Side-chain choices for a minibinder against a DUF4157 protein

A phenylalanine, lying just after a proline on a helix, marks the site on this target, a bacterial DUF4157 domain-containing protein. It forms a hydrophobic patch with residues near the target's N-terminus, and a 65-residue minibinder lays two helices across that surface. Every structure and every effect on binding described here comes from a model's prediction, not from measurement.

Target sequence: MTILEQFDFLLPLASSWAEEQESMILRDGIALTEPRMVDAHTLGVGQPEEVRLLKVDAIPLSKDPFLQKAAQDTRLLSPLTTGLTLRYGIFIRSDCWGGRGLIAHELVHTTQYEKLGGITPFLKQYLYECITIGYPEAPMEQEAIKESSKLIEKPCGS

Starting binder: MTLEELLAEVKRQLYEAWQEYMRALREARERGDSEEVIERIRQKYKKIIDGLYNAIDEIDEAIRQ

A model of the two together, with the target as the first chain:
Amino acid sequence: MTILEQFDFLLPLASSWAEEQESMILRDGIALTEPRMVDAHTLGVGQPEEVRLLKVDAIPLSKDPFLQKAAQDTRLLSPLTTGLTLRYGIFIRSDCWGGRGLIAHELVHTTQYEKLGGITPFLKQYLYECITIGYPEAPMEQEAIKESSKLIEKPCGS
Amino acid sequence: MTLEELLAEVKRQLYEAWQEYMRALREARERGDSEEVIERIRQKYKKIIDGLYNAIDEIDEAIRQ
């Protein structure tokens, strides 16, 4: 049975995991710095004051065996992953801490969460794109790459 | 029972097993159960659900022959 055939079962598990991660990041993370707040406004984040960044040595993986297999099969969340956005909670890998481009990339995902109305609607579309089209070719991932790149090219830094 | 009917029944059992798994995890977290208890739930349902997927694959193969 393919990962797409399991999607209706995997989505609630992934949503629950993402909610747990967001809750932890919102408790333990730090707010955006003033220059990153300006970036968030420029990117269209509606509630930038809600964003928290949490520095981690490695992006956490779920202990659920079905989510682990799905992540492996789709190549989402590999050892090379440097950041991960769970709505307003953003993991940043410690060796990439402070990277403006990485933070901008993750903030575009926050705008996508806001536009789609929360964690489950975001994951439904984002994971479906990654499963059917691929990562990083998924349109939502390409948007994050494109919009963050435009921001970094601005001559007036913050 | 035809192979097609057996397949439908095993798929129904698979759906039920997934629902039971998600409920068991939710209830264990709400009770504040230890990570050891939660891991036992994961391994219990991994065995059940993997077995149902294997049964489905075997039945699908038999139908194709």

At the start, the binder's first helix sets Trp18 against target Phe9, Leu13 and Phe66, while binder Arg29 forms a salt bridge with target Glu20. Each mutant is built on and compared with the template, meaning the best design so far.

1. Q: What does Met22→Tyr do in the binder's first helix? A: It is predicted to be strongly advantageous. Methionine rests only on target Pro12. Tyrosine keeps that contact, reaches target Leu13 and hydrogen-bonds to the backbone of target Phe9, a residue that binder Leu14 now also meets. The ring probably supplies broader packing while positioning a polar anchor. This mutant becomes the template.

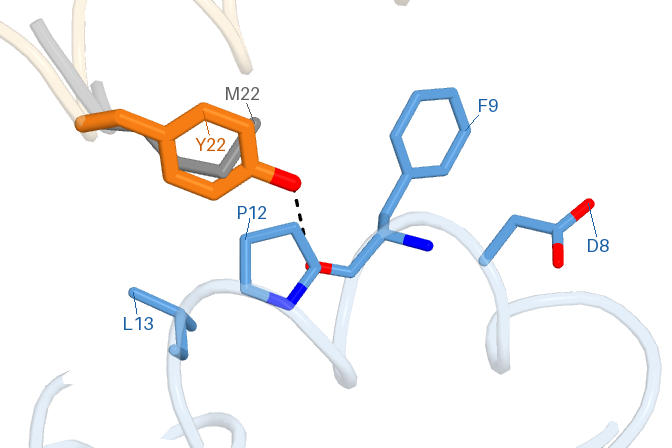
Met22→Tyr, with the old side chain gray, the new one orange, and target Asp8, Phe9, Pro12 and Leu13 blue. These views use one predicted model apiece and draw its polar contacts as dashes; a bond that most other predictions lack is treated as absent in the text.

2. Q: How does Tyr53→Met fare in the second helix? A: The predicted effect is positive. Both side chains lie against target Met1 and Gln6, but with methionine present, binder Asp57 gains a hydrogen bond to the Met1 backbone. A slim, flexible chain may let the target's N-terminus settle closer. The template now carries Tyr22 and Met53.

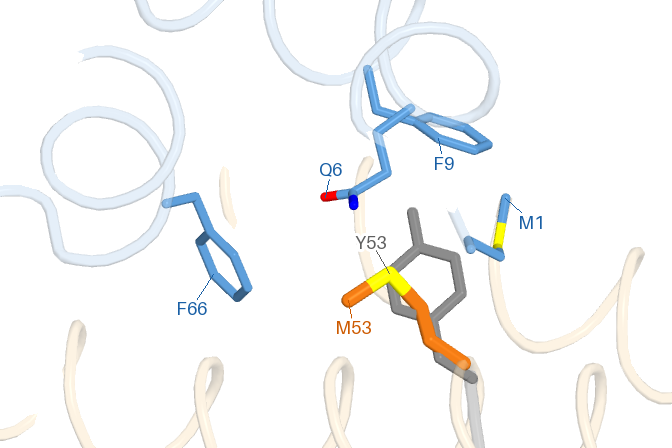
Tyr53→Met with target Met1, Gln6, Phe9 and Phe66.

3. Q: What happens when Tyr21→Phe removes a hydroxyl from the first helix? A: The calculation strongly disfavors it. Tyrosine contacts target Leu13, Asp64 and Phe66 and hydrogen-bonds to Asp64. With phenylalanine the binder sits differently, and the ring meets target Ala58 and Pro79 instead. The bond to the aspartate probably helps fix the binder's placement.

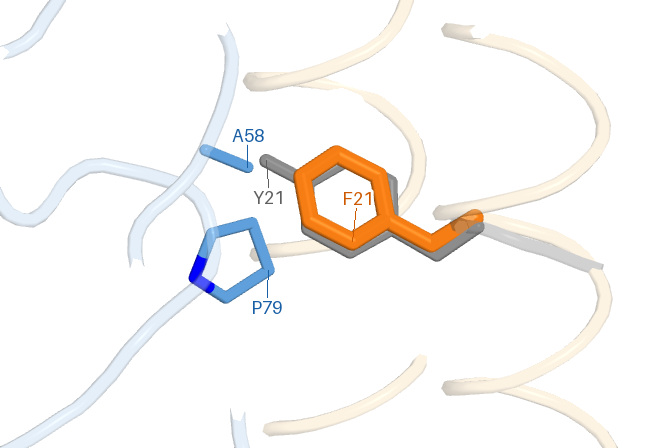
Tyr21→Phe, with the old binder superimposed on the new pose, beside target Ala58 and Pro79.

4. Q: And Leu25→Phe, one turn along that helix? A: This is predicted to be very damaging. Leucine grazes target Leu13 and Asp64, whereas phenylalanine only brushes target Glu20. Binder Tyr22 loses its hydrogen bond and its packing against Leu13, and binder Leu14 parts from target Phe9. The larger ring seems to disturb its neighbors while adding little itself.

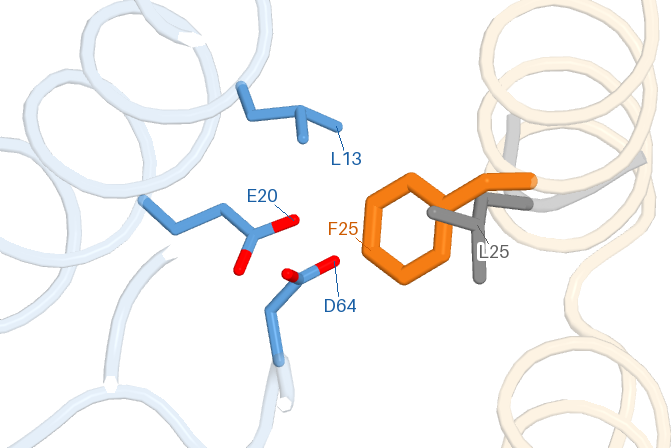
Leu25→Phe with target Leu13, Glu20 and Asp64.

5. Q: What follows from Asp57→Tyr, late in the second helix? A: The predicted effect is negative. Aspartate hydrogen-bonds to the backbone of target Met1, while tyrosine finds no lasting partner. A small carboxylate is well suited to backbone nitrogen at a chain's start, so the lost bond is the likely cost.

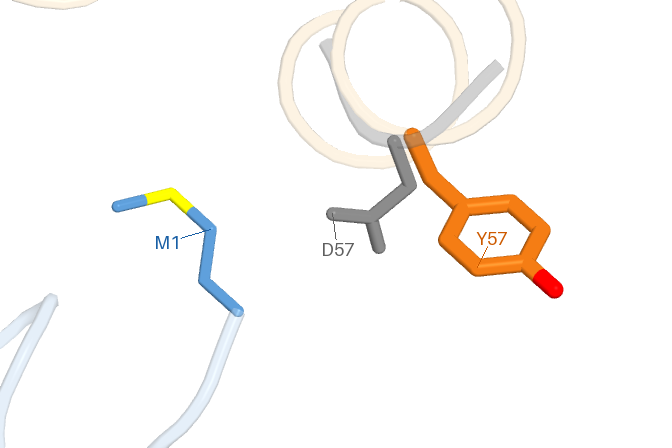
Asp57→Tyr beside target Met1.

6. Q: How does the second helix take Met53→Pro? A: Proline is heavily disfavored by the calculation. It still meets target Met1 but gives up methionine's contact with target Gln6. Lacking a backbone amide hydrogen, it may also distort the helix.

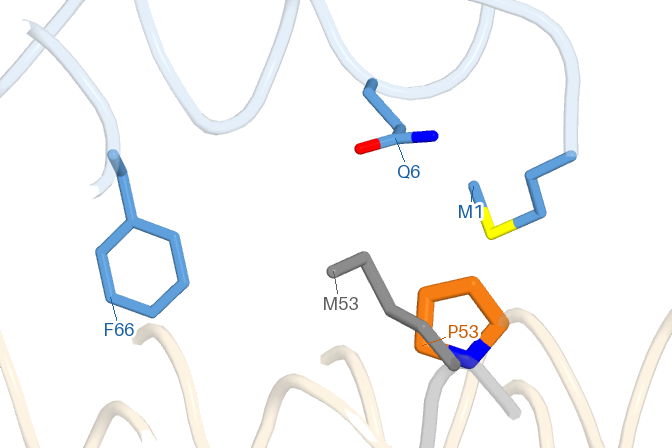
Met53→Pro with target Met1, Gln6 and Phe66.

7. Q: What about Met53→Leu at the same position? A: It is predicted to be damaging. Leucine touches target Met1 and Gln6 just as methionine does, so the contacts do not explain the difference. Perhaps an unbranched chain fits here more easily than either a branched one or a ring.

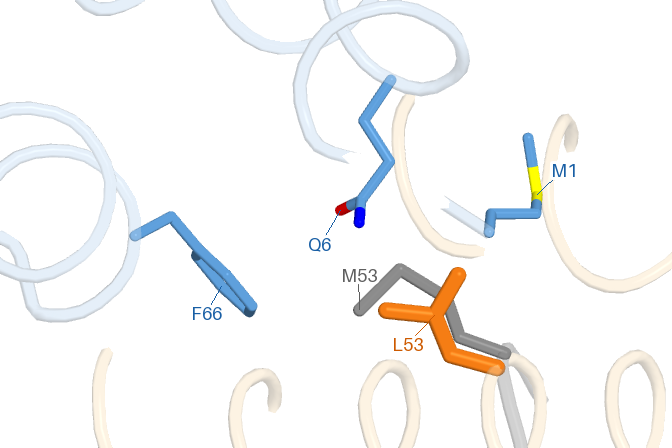
Met53→Leu with target Met1, Gln6 and Phe66.

8. Q: What comes of Arg42→Gln, which removes a charge from the second helix? A: The substitution is predicted to be tolerated, with no clear gain, so the template keeps arginine. Arginine lies along target Lys63 and Pro65, and glutamine retains only Pro65. Neither the positive charge nor the lysine contact appears essential.

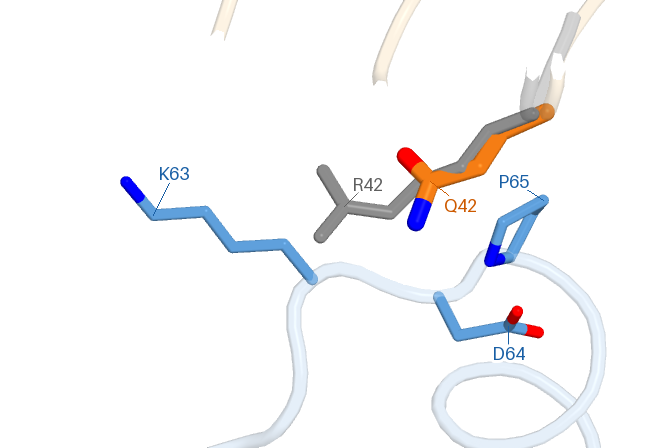
Arg42→Gln with target Lys63, Asp64 and Pro65.

9. Q: How does Leu14→Ile, which moves a branch point in the first helix, turn out? A: The predicted effect is about neutral, and the template stands. Leucine nestles against target Met1 and Phe9, while isoleucine merely skims Met1. That packing apparently contributes little.

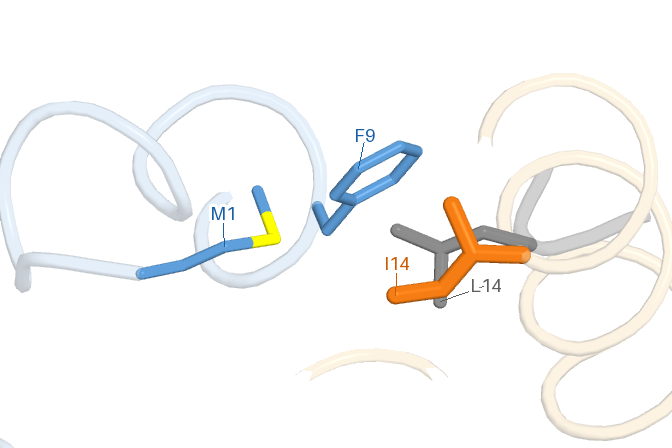
Leu14→Ile with target Met1 and Phe9.

10. Q: What does Glu35→Ser do near the start of the second helix? A: The calculation shows no real preference, and glutamate stays. It has only a glancing contact with target Lys63, and serine has no consistent contact at all. Opposite charges that scarcely meet probably offer little to lose.

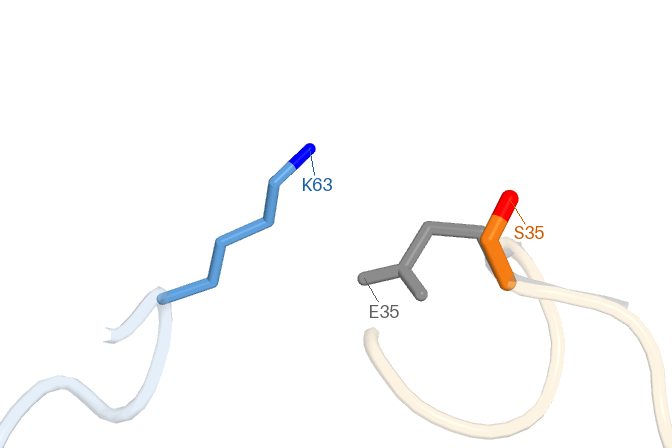
Glu35→Ser beside target Lys63.

11. Q: What if Leu14→Asn puts a polar group on the first helix? A: It is predicted to be tolerated, without displacing the template. Leucine's packing against target Met1 and Phe9 dwindles to a light touch on each. As with isoleucine, close hydrophobic contact here seems dispensable.

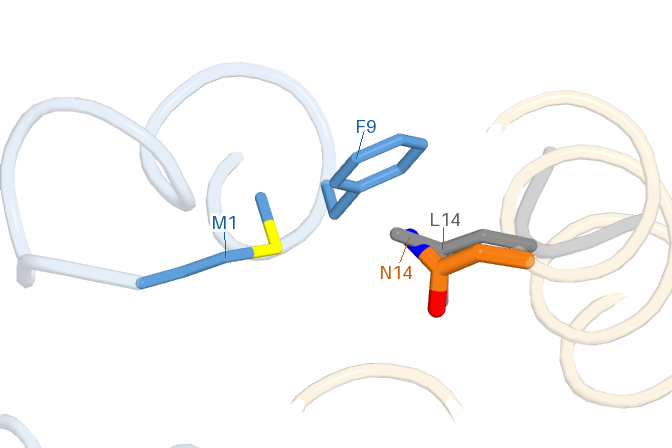
Leu14→Asn with target Met1 and Phe9.

12. Q: And if Leu14→Trp puts an aromatic group there? A: The calculation disfavors it. Tryptophan meets target Met1 and Phe9, as leucine does, so no lost contact accounts for the result. Since the smaller replacements are tolerated, bulk is a plausible cause.

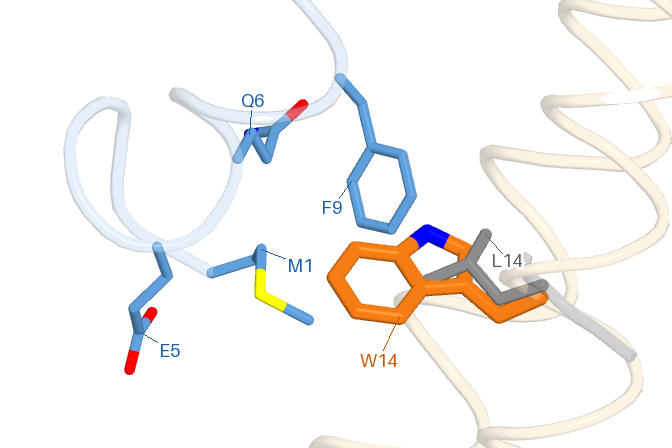
Leu14→Trp with target Met1, Glu5, Gln6 and Phe9.

13. Q: Where does Tyr22→Phe, in the first helix, lead? A: The predicted effect is strongly negative. Phenylalanine still covers target Pro12 and Leu13 and touches target Phe9, but it cannot hydrogen-bond to that residue's backbone. Binder Leu14 also loses its contact with Phe9. This suggests that tyrosine's advantage over methionine depends on the hydroxyl, not on the ring alone.

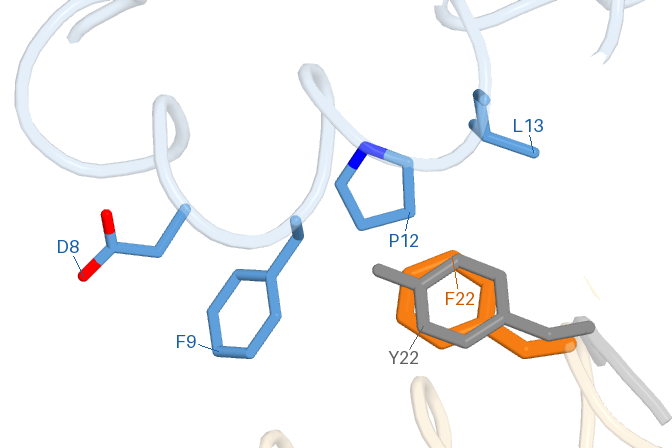
Tyr22→Phe with target Asp8, Phe9, Pro12 and Leu13.

14. Q: What results when Arg42→Asp reverses a charge on the second helix? A: It is predicted to be severely damaging. Arginine rests on target Lys63 and Pro65, but the mutant cannot be placed reliably, so its contacts are unknown. Because glutamine is tolerated, losing the positive charge is an unlikely explanation. Repulsion from target Asp64, or aspartate's low helix propensity, may be responsible.

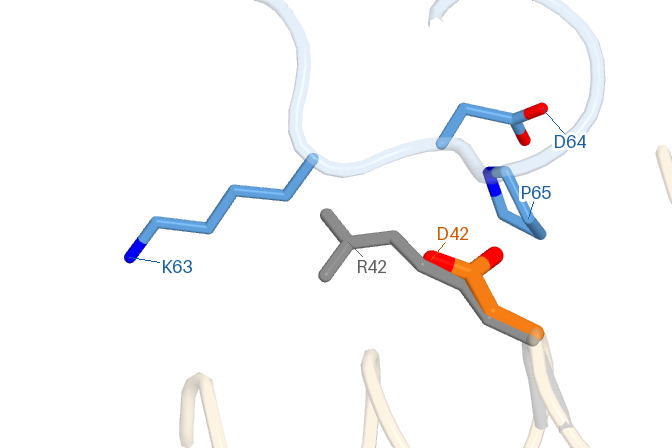
Arg42→Asp, overlaid on the template's pose, with target Lys63, Asp64 and Pro65.

15. Q: How does Asp50→Ser fare midway along the second helix? A: Predicted binding is essentially unchanged, and serine is not carried forward. Either residue only grazes target Phe66. Binder Met53 gains contact with that ring, a reminder that an added contact need not improve a design.

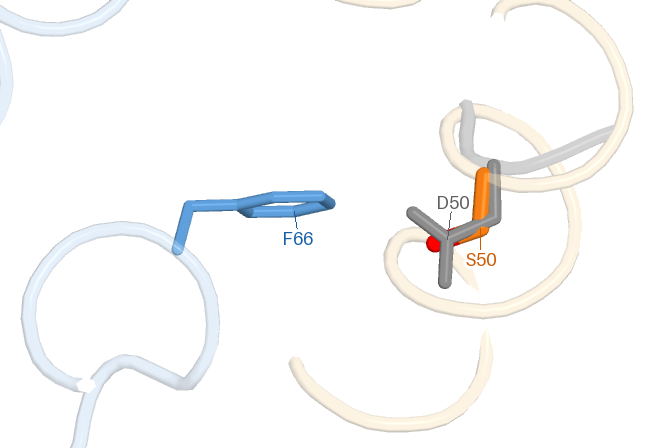
Asp50→Ser beside target Phe66.

16. Q: What does Ile49→Phe do next door? A: The calculation weighs heavily against it. Isoleucine sits against target Phe66, whereas the mutant yields no trustworthy arrangement from which to read contacts. The larger, rigid ring may not fit the space that isoleucine fills.

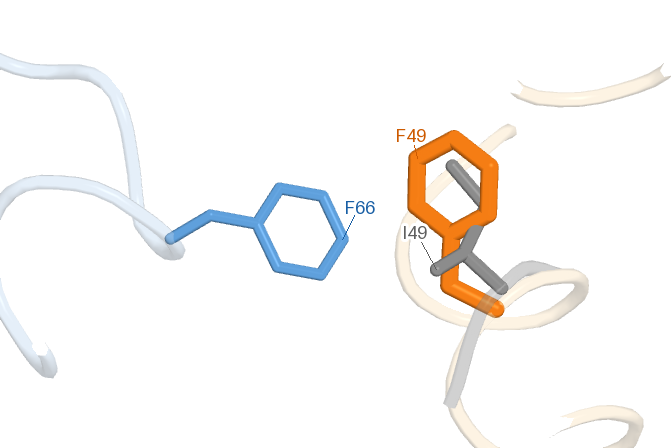
Ile49→Phe, overlaid on the template's pose, beside target Phe66.

The best design overall is mutant 2, carrying Met22→Tyr + Tyr53→Met. The calculation favors it greatly over the start and models its interface with confidence.

Final binder: MTLEELLAEVKRQLYEAWQEYYRALREARERGDSEEVIERIRQKYKKIIDGLMNAIDEIDEAIRQ

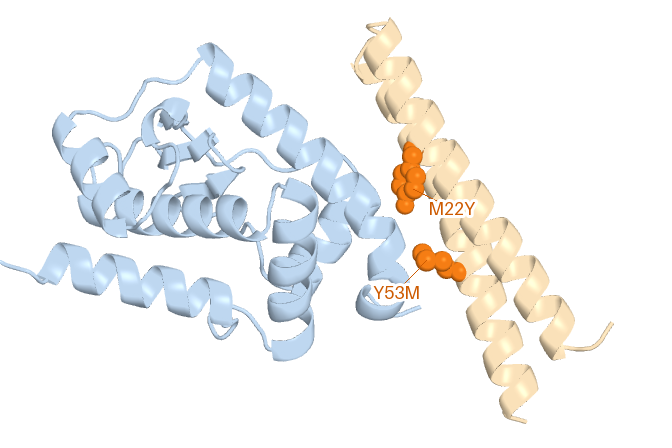
The whole final complex, with the target pale blue, the binder pale orange, and the side chains from Met22→Tyr + Tyr53→Met as orange spheres.

What, then, does this target want from a binder? On the first helix, the predictions favor aromatic packing secured by hydroxyls: Tyr21 bonded to target Asp64, and Tyr22 to the backbone of target Phe9. On the second, they favor Ile49 against target Phe66, flexible Met53 against target Met1 and Gln6, and Asp57 bonded to the Met1 backbone. Binder Trp18, Arg29, Lys46 and Ile56 also line the interface, though no mutant tests them.

Binder positions 14, 35, 42 and 50 accept some changes without predicted gain. The predictions argue against removing either tyrosine hydroxyl, placing bulky rings at 14, 25, 49 or 57, using proline or leucine at 53, and putting aspartate at 42.